A helical glutamate, with arginines to one side and a hydrophobic patch to the other, sat at the centre of this site on a helix-turn-helix type 11 domain-containing protein. The binder was an antibody Fv. All structures and outcomes here were computed, and none was confirmed by experiment.

Target: MRISKSFSVLCSYGMISNLKLSSTDIRIYLYLKFRWQFFHSKGSEFCESTTTISEEVGVSERTVRRSMGKLEELGYLEVVNRPGKTSLYITKDEVAIK

Starting Fv: VH: QVELVQSGAEVKKPGESLKISCKGSGYGISYRKIGWVRQAPGKGLEWMGIIKLRIGNKRYSPSFQGQVTISADKSISTAYLQWSSLKASDTAMYYCATLFTSLDDGDYWGQGTLVTVSS VL: DIALTQPASVSGSPGQSITISCTGTSSDIGDYDDVSWYQQHPGKAPKLMIYDDSKRPSGVSNRFSGSKSGNTASLTISGLQAEDEADYYCSSGDYLDDYVVFGGGTKLTVL

Folding the sequences together gives this model.
Amino acid sequence: MRISKSFSVLCSYGMISNLKLSSTDIRIYLYLKFRWQFFHSKGSEFCESTTTISEEVGVSERTVRRSMGKLEELGYLEVVNRPGKTSLYITKDEVAIK
Amino acid sequence: QVELVQSGAEVKKPGESLKISCKGSGYGISYRKIGWVRQAPGKGLEWMGIIKLRIGNKRYSPSFQGQVTISADKSISTAYLQWSSLKASDTAMYYCATLFTSLDDGDYWGQGTLVTVSS
Amino acid sequence: DIALTQPASVSGSPGQSITISCTGTSSDIGDYDDVSWYQQHPGKAPKLMIYDDSKRPSGVSNRFSGSKSGNTASLTISGLQAEDEADYYCSSGDYLDDYVVFGGGTKLTVL
Repeated sequence: MRISKSFSVLCSYGMISNLKLSSTDIRIYLYLKFRWQFFHSKGSEFCESTTTISEEVGVSERTVRRSMGKLEELGYLEVVNRPGKTSLYITKDEVAIK
Repeated sequence: QVELVQSGAEVKKPGESLKISCKGSGYGISYRKIGWVRQAPGKGLEWMGIIKLRIGNKRYSPSFQGQVTISADKSISTAYLQWSSLKASDTAMYYCATLFTSLDDGDYWGQGTLVTVSS
Repeated sequence: DIALTQPASVSGSPGQSITISCTGTSSDIGDYDDVSWYQQHPGKAPKLMIYDDSKRPSGVSNRFSGSKSGNTASLTISGLQAEDEADYYCSSGDYLDDYVVFGGGTKLTVL
């Protein structure tokens, strides 16, 4: 898949300043946000194996899974589990708290 | 701080239905997974299943699939555990908890709901 | 129905160190599963002591340490104290598969 040289991804100040997030967590989030935006711009849902995420970000798959679980718990990531299919990932720019 | 408050103790007869609740409050509760855990008198912890409050995704332990119903009402941040027909063997303490946390502030457990099923 | 094997009981004297084991199959404690440890005093809800195999939540004494090798996890309590007398449960699960399994529990007696 080809990525445009001009593509960029915004990271909120709230995320950068969130002390519960490690630099690895933020890097994984930004990768996922980039991928989600790319698929969304083409009218497609985003799903990707944790093996691929691990390879693209350069961290172990176990680290990816722990980090994604943390991102979900903090509201930066929504994971939609599907029976017999790869889960959908939806990134959130801010924690939507009622 | 997250807090989980469960419905009160129940004394029931075999064959009756029952629905118990676990109301969550606090920052970020809607993003949490709520698990149900059974503990029969003098016995260990058994995971029954889990539900994501925000989206309603749920997964049952194989031992409890078809034996209970787990549900949620996200508008009031409440998870439910329901039996259509209770048995004496359902007598146990039932906890709800925010299982599967990777946060350093730990998990949160409800106070427990004691269900007693006897004639 | 118990997926993880723990000793039924262990004991130690104040000041000693003790270790509680938790063993599963490769499917119950797999490559991507994380082990947690819970302490439960009589009549109380369980309390999380260890998560992610070896991490302590804020406020948990560093006398509690966890480790994992292969399909076996261990909880070590150093400087044993009377209040450590409780039931201890291991659990194993995957953050993205939304499941957890518990061990049968271990009763710790402080003599």

Numbering is sequential along each chain. H: and L: mark the heavy and light chains, and unprefixed residues belong to the target. Initially, the central Glu73 met H:Tyr31, H:Arg32 and CDR-H3, while light-chain aspartates paired with Arg62, Arg65 and Arg66. The parent sequence means the best design at each point.

The first variant combined H:arginine 32 to tyrosine, L:tyrosine 32 to threonine, L:aspartate 53 to glutamine and L:leucine 96 to phenylalanine. It was predicted to be very damaging and could not be placed reliably. Removing the charges that paired with Glu73 and Arg62 may have contributed.

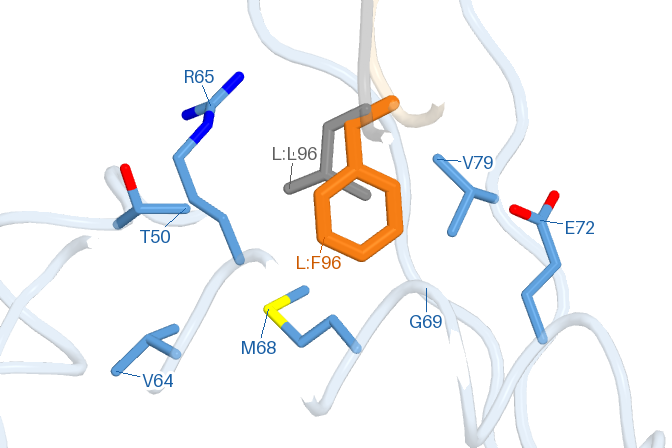
L:leucine 96 to phenylalanine near Arg65, Met68 and Val79, overlaid on the parent pose, with the old side chain gray, the new orange and target residues blue. In every panel, a dashed line is a polar contact in that particular model; some don't hold up in repeat predictions, and the text doesn't count them.

With H:tyrosine 31 to phenylalanine, H:asparagine 57 to valine, L:tyrosine 32 to aspartate and L:tyrosine 95 to phenylalanine, the modelled interaction was essentially unchanged. The rings still lay against Gly75 and Arg66 respectively, suggesting dispensable hydroxyls, while H:Val57 lost the hydrogen bond to Asn81's backbone. The parent sequence was retained.

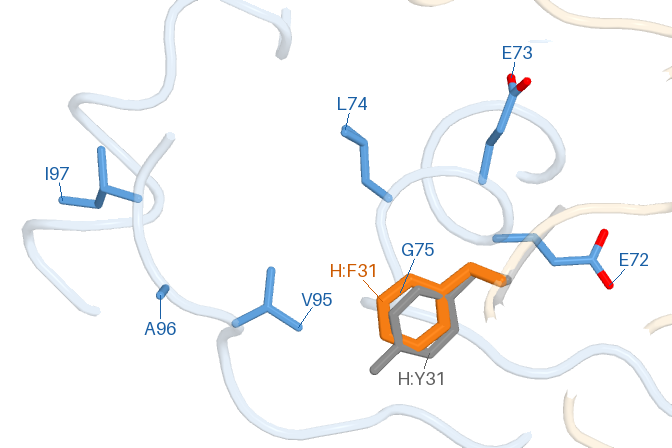
H:tyrosine 31 to phenylalanine beside Leu74, Gly75 and Val95.

H:tyrosine 27 to asparagine, H:arginine 32 to histidine, H:arginine 54 to asparagine and L:tyrosine 32 to proline made the modelled interaction much weaker. No dependable pose emerged. The arginines had formed salt bridges with Glu73 and Glu78, which shorter, largely neutral residues probably could not replace.

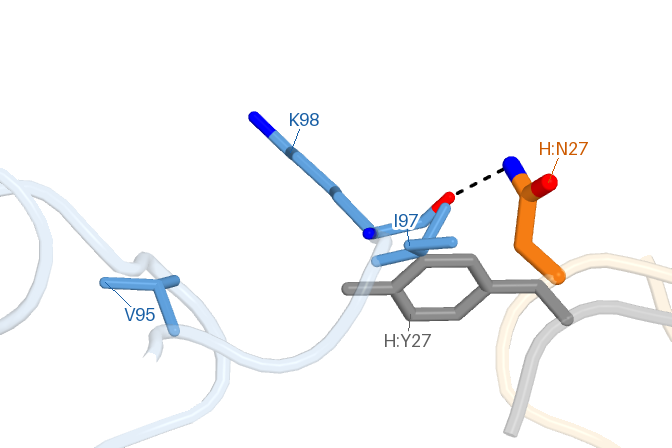
H:tyrosine 27 to asparagine near Val95, Ile97 and Lys98.

Next came H:arginine 54 to tyrosine, L:tyrosine 32 to glutamate, L:leucine 96 to aspartate and L:aspartate 97 to lysine, predicted to be severely damaging. The pose was uncertain, but CDR-L3 plausibly suffered from putting charge against hydrophobic Met68 and Val79 and reversing the charge facing Arg65.

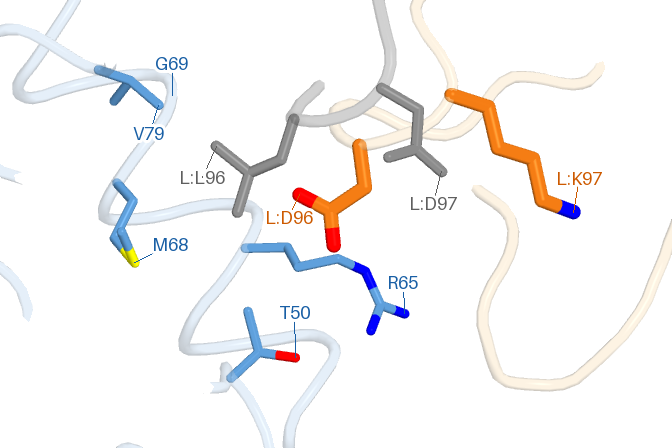
L:leucine 96 to aspartate and L:aspartate 97 to lysine near Arg65, Met68 and Val79.

After H:serine 30 to glutamate, H:phenylalanine 100 to aspartate, H:threonine 101 to serine and L:aspartate 94 to glutamate, the modelled interaction became far weaker. Without a trustworthy structure, the cause remained unclear. H:Phe100 had grazed Glu73, so an aspartate there might have been repelled.

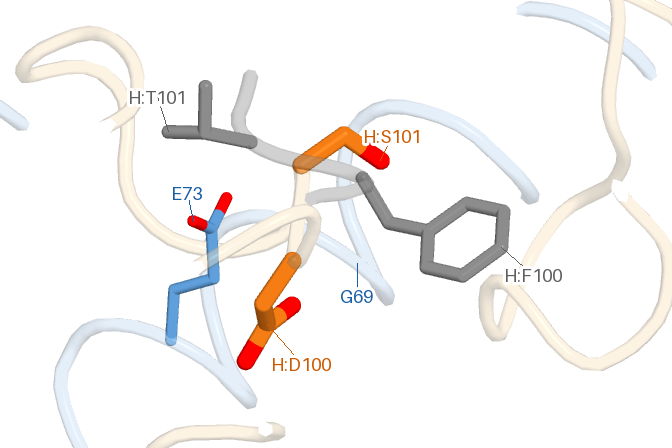
H:threonine 101 to serine and H:phenylalanine 100 to aspartate near Gly69 and Glu73, overlaid on the parent pose.

Combining H:tyrosine 31 to valine, H:lysine 52 to glycine, H:asparagine 57 to glutamine and L:tyrosine 95 to aspartate was predicted to be highly damaging, leaving the placement unresolved. In CDR-H2, H:Lys52 had paired with Glu72 and hydrogen-bonded to Asn81 and Val79's backbone. Glycine has no side chain to do this.

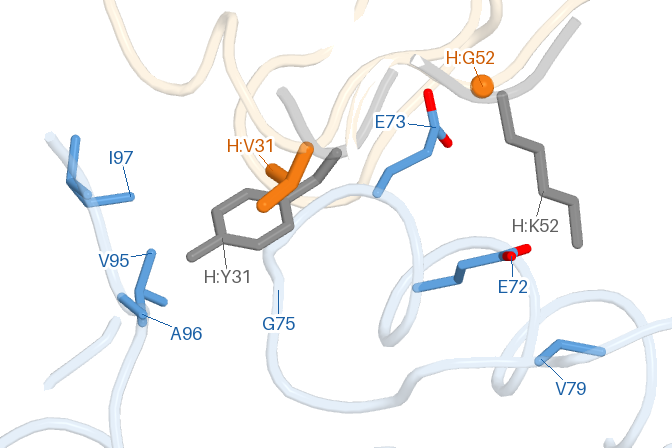
H:tyrosine 31 to valine and H:lysine 52 to glycine near Glu72, Gly75 and Val79, overlaid on the parent pose.

H:asparagine 57 to glutamine, H:serine 102 to threonine, L:tyrosine 32 to aspartate and L:aspartate 98 to asparagine made the modelled interaction stronger. The longer H:Gln57 kept its bond to Asn81's backbone and added packing against Val80 and Asn81. H:Thr102 gained contact with Gly69 and a side-chain hydrogen bond to Glu73, and L:Asn98 bonded to Asn81. Together these apparently outweighed placing L:Asp32 near like-charged Glu61. This became the parent sequence.

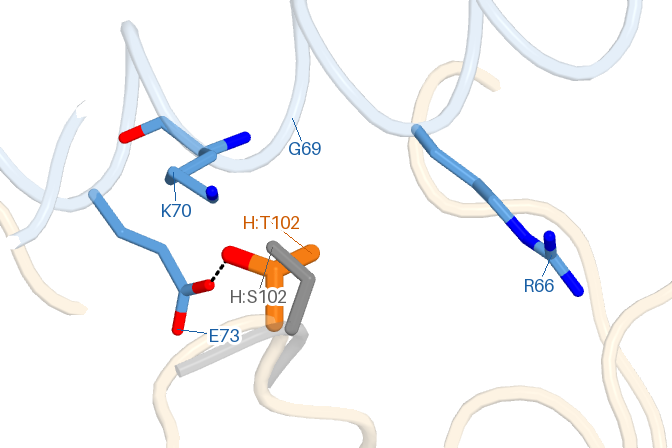
H:serine 102 to threonine beside Gly69, Lys70 and Glu73.

A variant carrying H:glycine 26 to valine, H:arginine 54 to serine, L:aspartate 52 to threonine and L:tyrosine 95 to lysine was predicted to be very damaging. It lacked a reliable pose. Losing Glu78's partner and making Arg66's surroundings more positive were plausible causes.

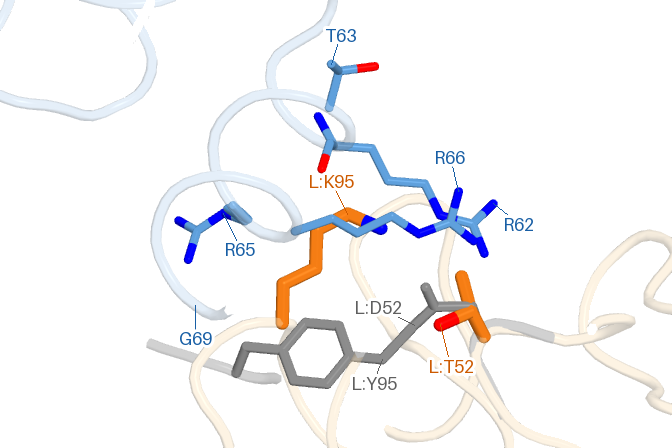
L:tyrosine 95 to lysine and L:aspartate 52 to threonine near Arg62, Arg65 and Arg66, overlaid on the parent pose.

Together, H:glycine 28 to leucine, H:serine 30 to glutamate, H:threonine 101 to serine and L:aspartate 94 to glutamate were predicted to be advantageous and were carried forward. In CDR-H1, H:Leu28 reached hydrophobic Leu74 and Ile97, where glycine had made no lasting contact. H:Ser101 still bonded to Glu73, L:Glu94 still paired with Arg65, and H:Glu30 had no steady partner. These last three had fared badly alongside H:Asp100, casting suspicion on that aspartate, although the background also differed.

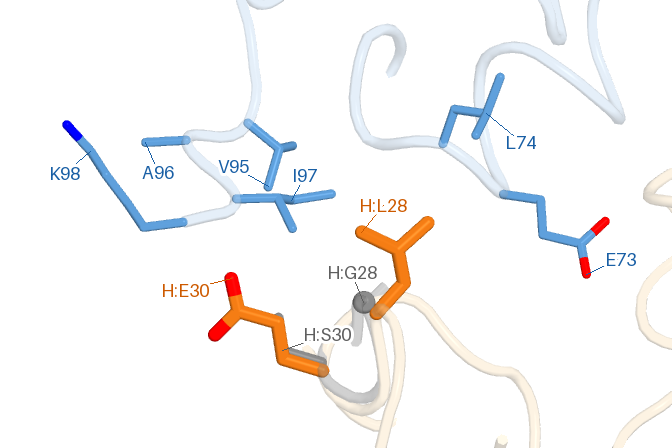
H:glycine 28 to leucine and H:serine 30 to glutamate near Leu74 and Ile97.

With H:tyrosine 27 to asparagine, H:lysine 52 to tyrosine and L:tyrosine 95 to histidine, the modelled interaction got much weaker. H:Tyr52 rested against Glu72 but lost the lysine's salt bridge and hydrogen bonds, probably a costly exchange. H:Asn27 only brushed Lys20, and L:His95 contacted Arg66 instead of Gly69 and Glu73.

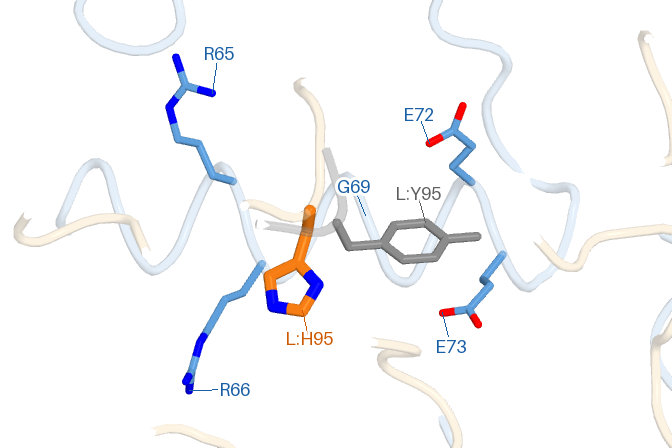
L:tyrosine 95 to histidine near Arg66, Gly69 and Glu73.

The mutations H:glutamine 57 to threonine, H:threonine 102 to valine, L:aspartate 34 to tyrosine and L:leucine 96 to glutamate were predicted to be severely damaging. No convincing complex resulted. Likely liabilities included removing a hydroxyl bonded to Glu73, losing an acid paired with Arg62 and Arg66, and placing charge beside Met68.

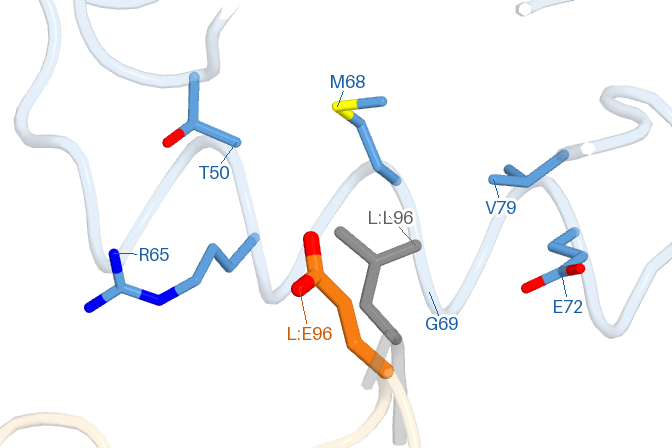
L:leucine 96 to glutamate near Arg65, Met68 and Val79.

H:leucine 28 to alanine, L:aspartate 33 to tyrosine, L:aspartate 34 to threonine and L:aspartate 97 to tyrosine weakened the modelled interaction. Alanine seemed too short to cover Leu74 and Ile97. L:Thr34 gave up the salt bridges to Arg62 and Arg66, and L:Tyr97 offered Arg65 packing in place of charge. H:Arg32 also lost its bridge to Glu73.

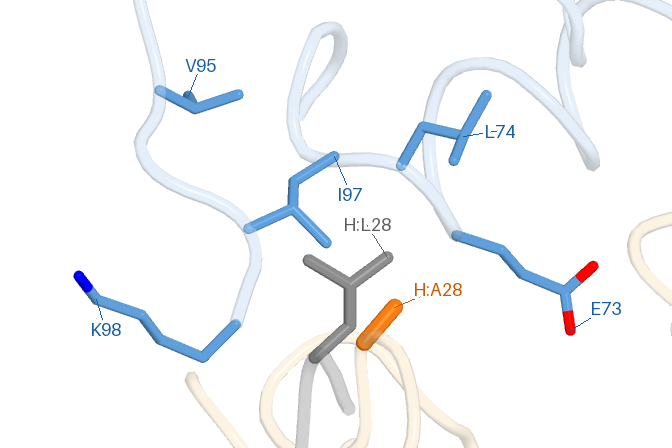
H:leucine 28 to alanine beside Leu74 and Ile97.

The combination of H:tyrosine 27 to histidine, H:phenylalanine 100 to glycine and H:aspartate 104 to proline was predicted to be advantageous and became the parent sequence. H:His27 lay against Lys98 rather than Lys20, and H:Lys33 gained packing with Glu72. Neither CDR-H3 position contacted the target steadily before or after, so any contribution was presumably indirect, perhaps through loop shape.

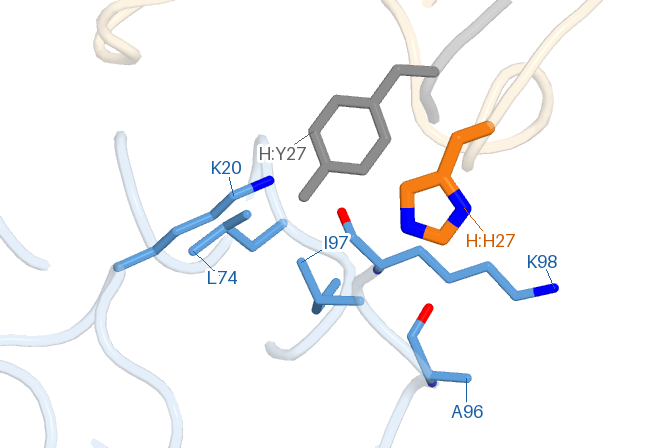
H:tyrosine 27 to histidine near Lys20, Ile97 and Lys98.

Reverting H:histidine 27 to tyrosine, H:serine 101 to threonine, H:threonine 102 to serine and L:asparagine 98 to aspartate left the modelled interaction far weaker. L:Asp98 lost the hydrogen bond to Asn81, and H:Lys33 and L:Tyr95 lost packing with Glu72. The mutated heavy-chain residues kept their contacts, so the size of the drop was only partly explained.

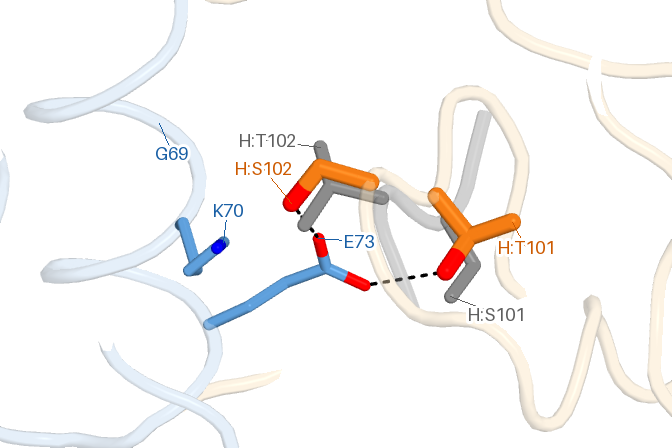
H:threonine 102 to serine and H:serine 101 to threonine beside Lys70 and Glu73.

H:tyrosine 31 to histidine, L:aspartate 32 to glutamate, L:glutamate 94 to glycine and L:leucine 96 to proline were predicted to be highly damaging. L:Glu32 gained a salt bridge to Arg65, but L:Gly94 lost one. L:Pro96 abandoned the packing against Arg65 and Met68, and H:Arg32 no longer paired with Glu73.

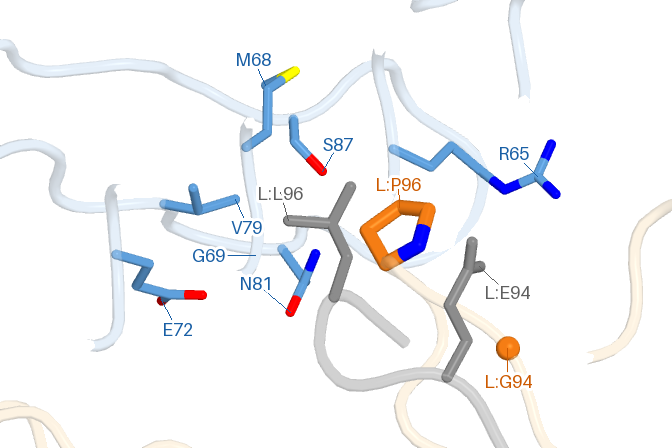
L:leucine 96 to proline and L:glutamate 94 to glycine near Arg65, Met68 and Asn81.

Following H:threonine 102 to histidine, H:leucine 103 to arginine, L:aspartate 32 to tryptophan and L:tyrosine 95 to valine, the modelled interaction became much weaker. The pose shifted and CDR-H3's hydrogen bonds to Glu73 disappeared. H:Arg103 and L:Val95 lost their predecessors' packing around Glu73, suggesting a poorer fit to the helix.

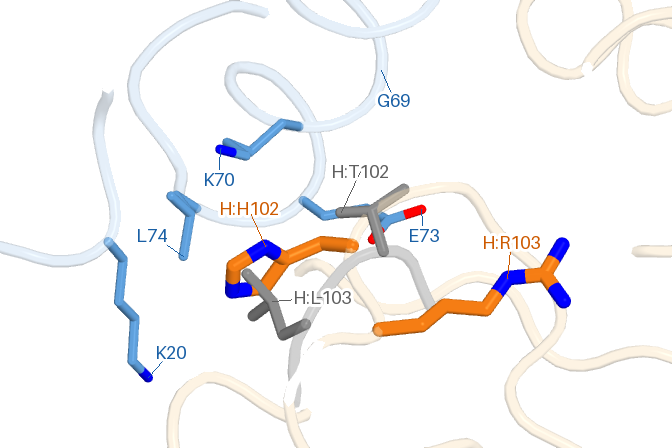
H:threonine 102 to histidine and H:leucine 103 to arginine near Lys70, Glu73 and Leu74.

The best design overall was the variant that introduced H:His27, H:Gly100 and H:Pro104. It inherited H:Leu28, H:Glu30, H:Gln57, H:Ser101, H:Thr102, L:Asp32, L:Glu94 and L:Asn98. Its modelled interaction was far stronger than the starting design's, with moderate confidence in the interface.

Final Fv: VH: QVELVQSGAEVKKPGESLKISCKGSGHLIEYRKIGWVRQAPGKGLEWMGIIKLRIGQKRYSPSFQGQVTISADKSISTAYLQWSSLKASDTAMYYCATLGSTLPDGDYWGQGTLVTVSS VL: DIALTQPASVSGSPGQSITISCTGTSSDIGDDDDVSWYQQHPGKAPKLMIYDDSKRPSGVSNRFSGSKSGNTASLTISGLQAEDEADYYCSSGEYLDNYVVFGGGTKLTVL

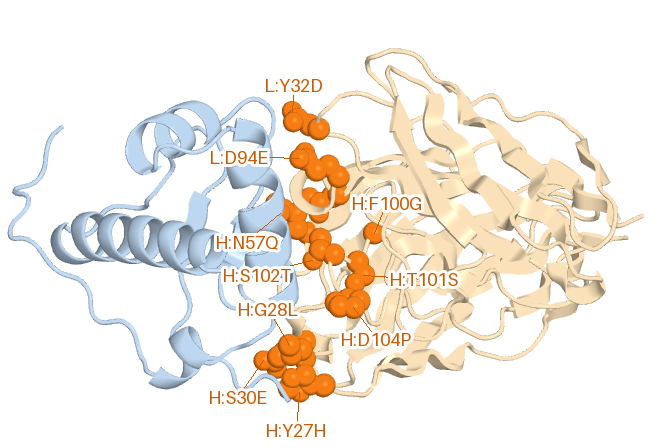
The final complex, with the target pale blue, the binder pale orange and side chains that differ from the start as orange spheres.

Because mutations always came in groups, preferences at single positions remained inferences. Around Glu73 and Leu74, the predictions favored positive H:Arg32, the small hydroxyl-bearing H:Ser101 and H:Thr102, and hydrophobic H:Leu28 and H:Leu103. They favored H:Lys33 and H:Lys52 opposite Glu72, H:Arg54 opposite Glu78, and the amides H:Gln57 and L:Asn98 at Asn81.

On the light chain, they favored acids at positions 34, 52, 94 and 97 facing Arg65 and Arg66, a tyrosine or phenylalanine ring at 95 against the helix, and leucine at 96 against Met68. They argued against removing or reversing the paired charges, putting charge in place of H:Leu103 or L:Leu96, and crowding Glu73 with bulkier CDR-H3 side chains.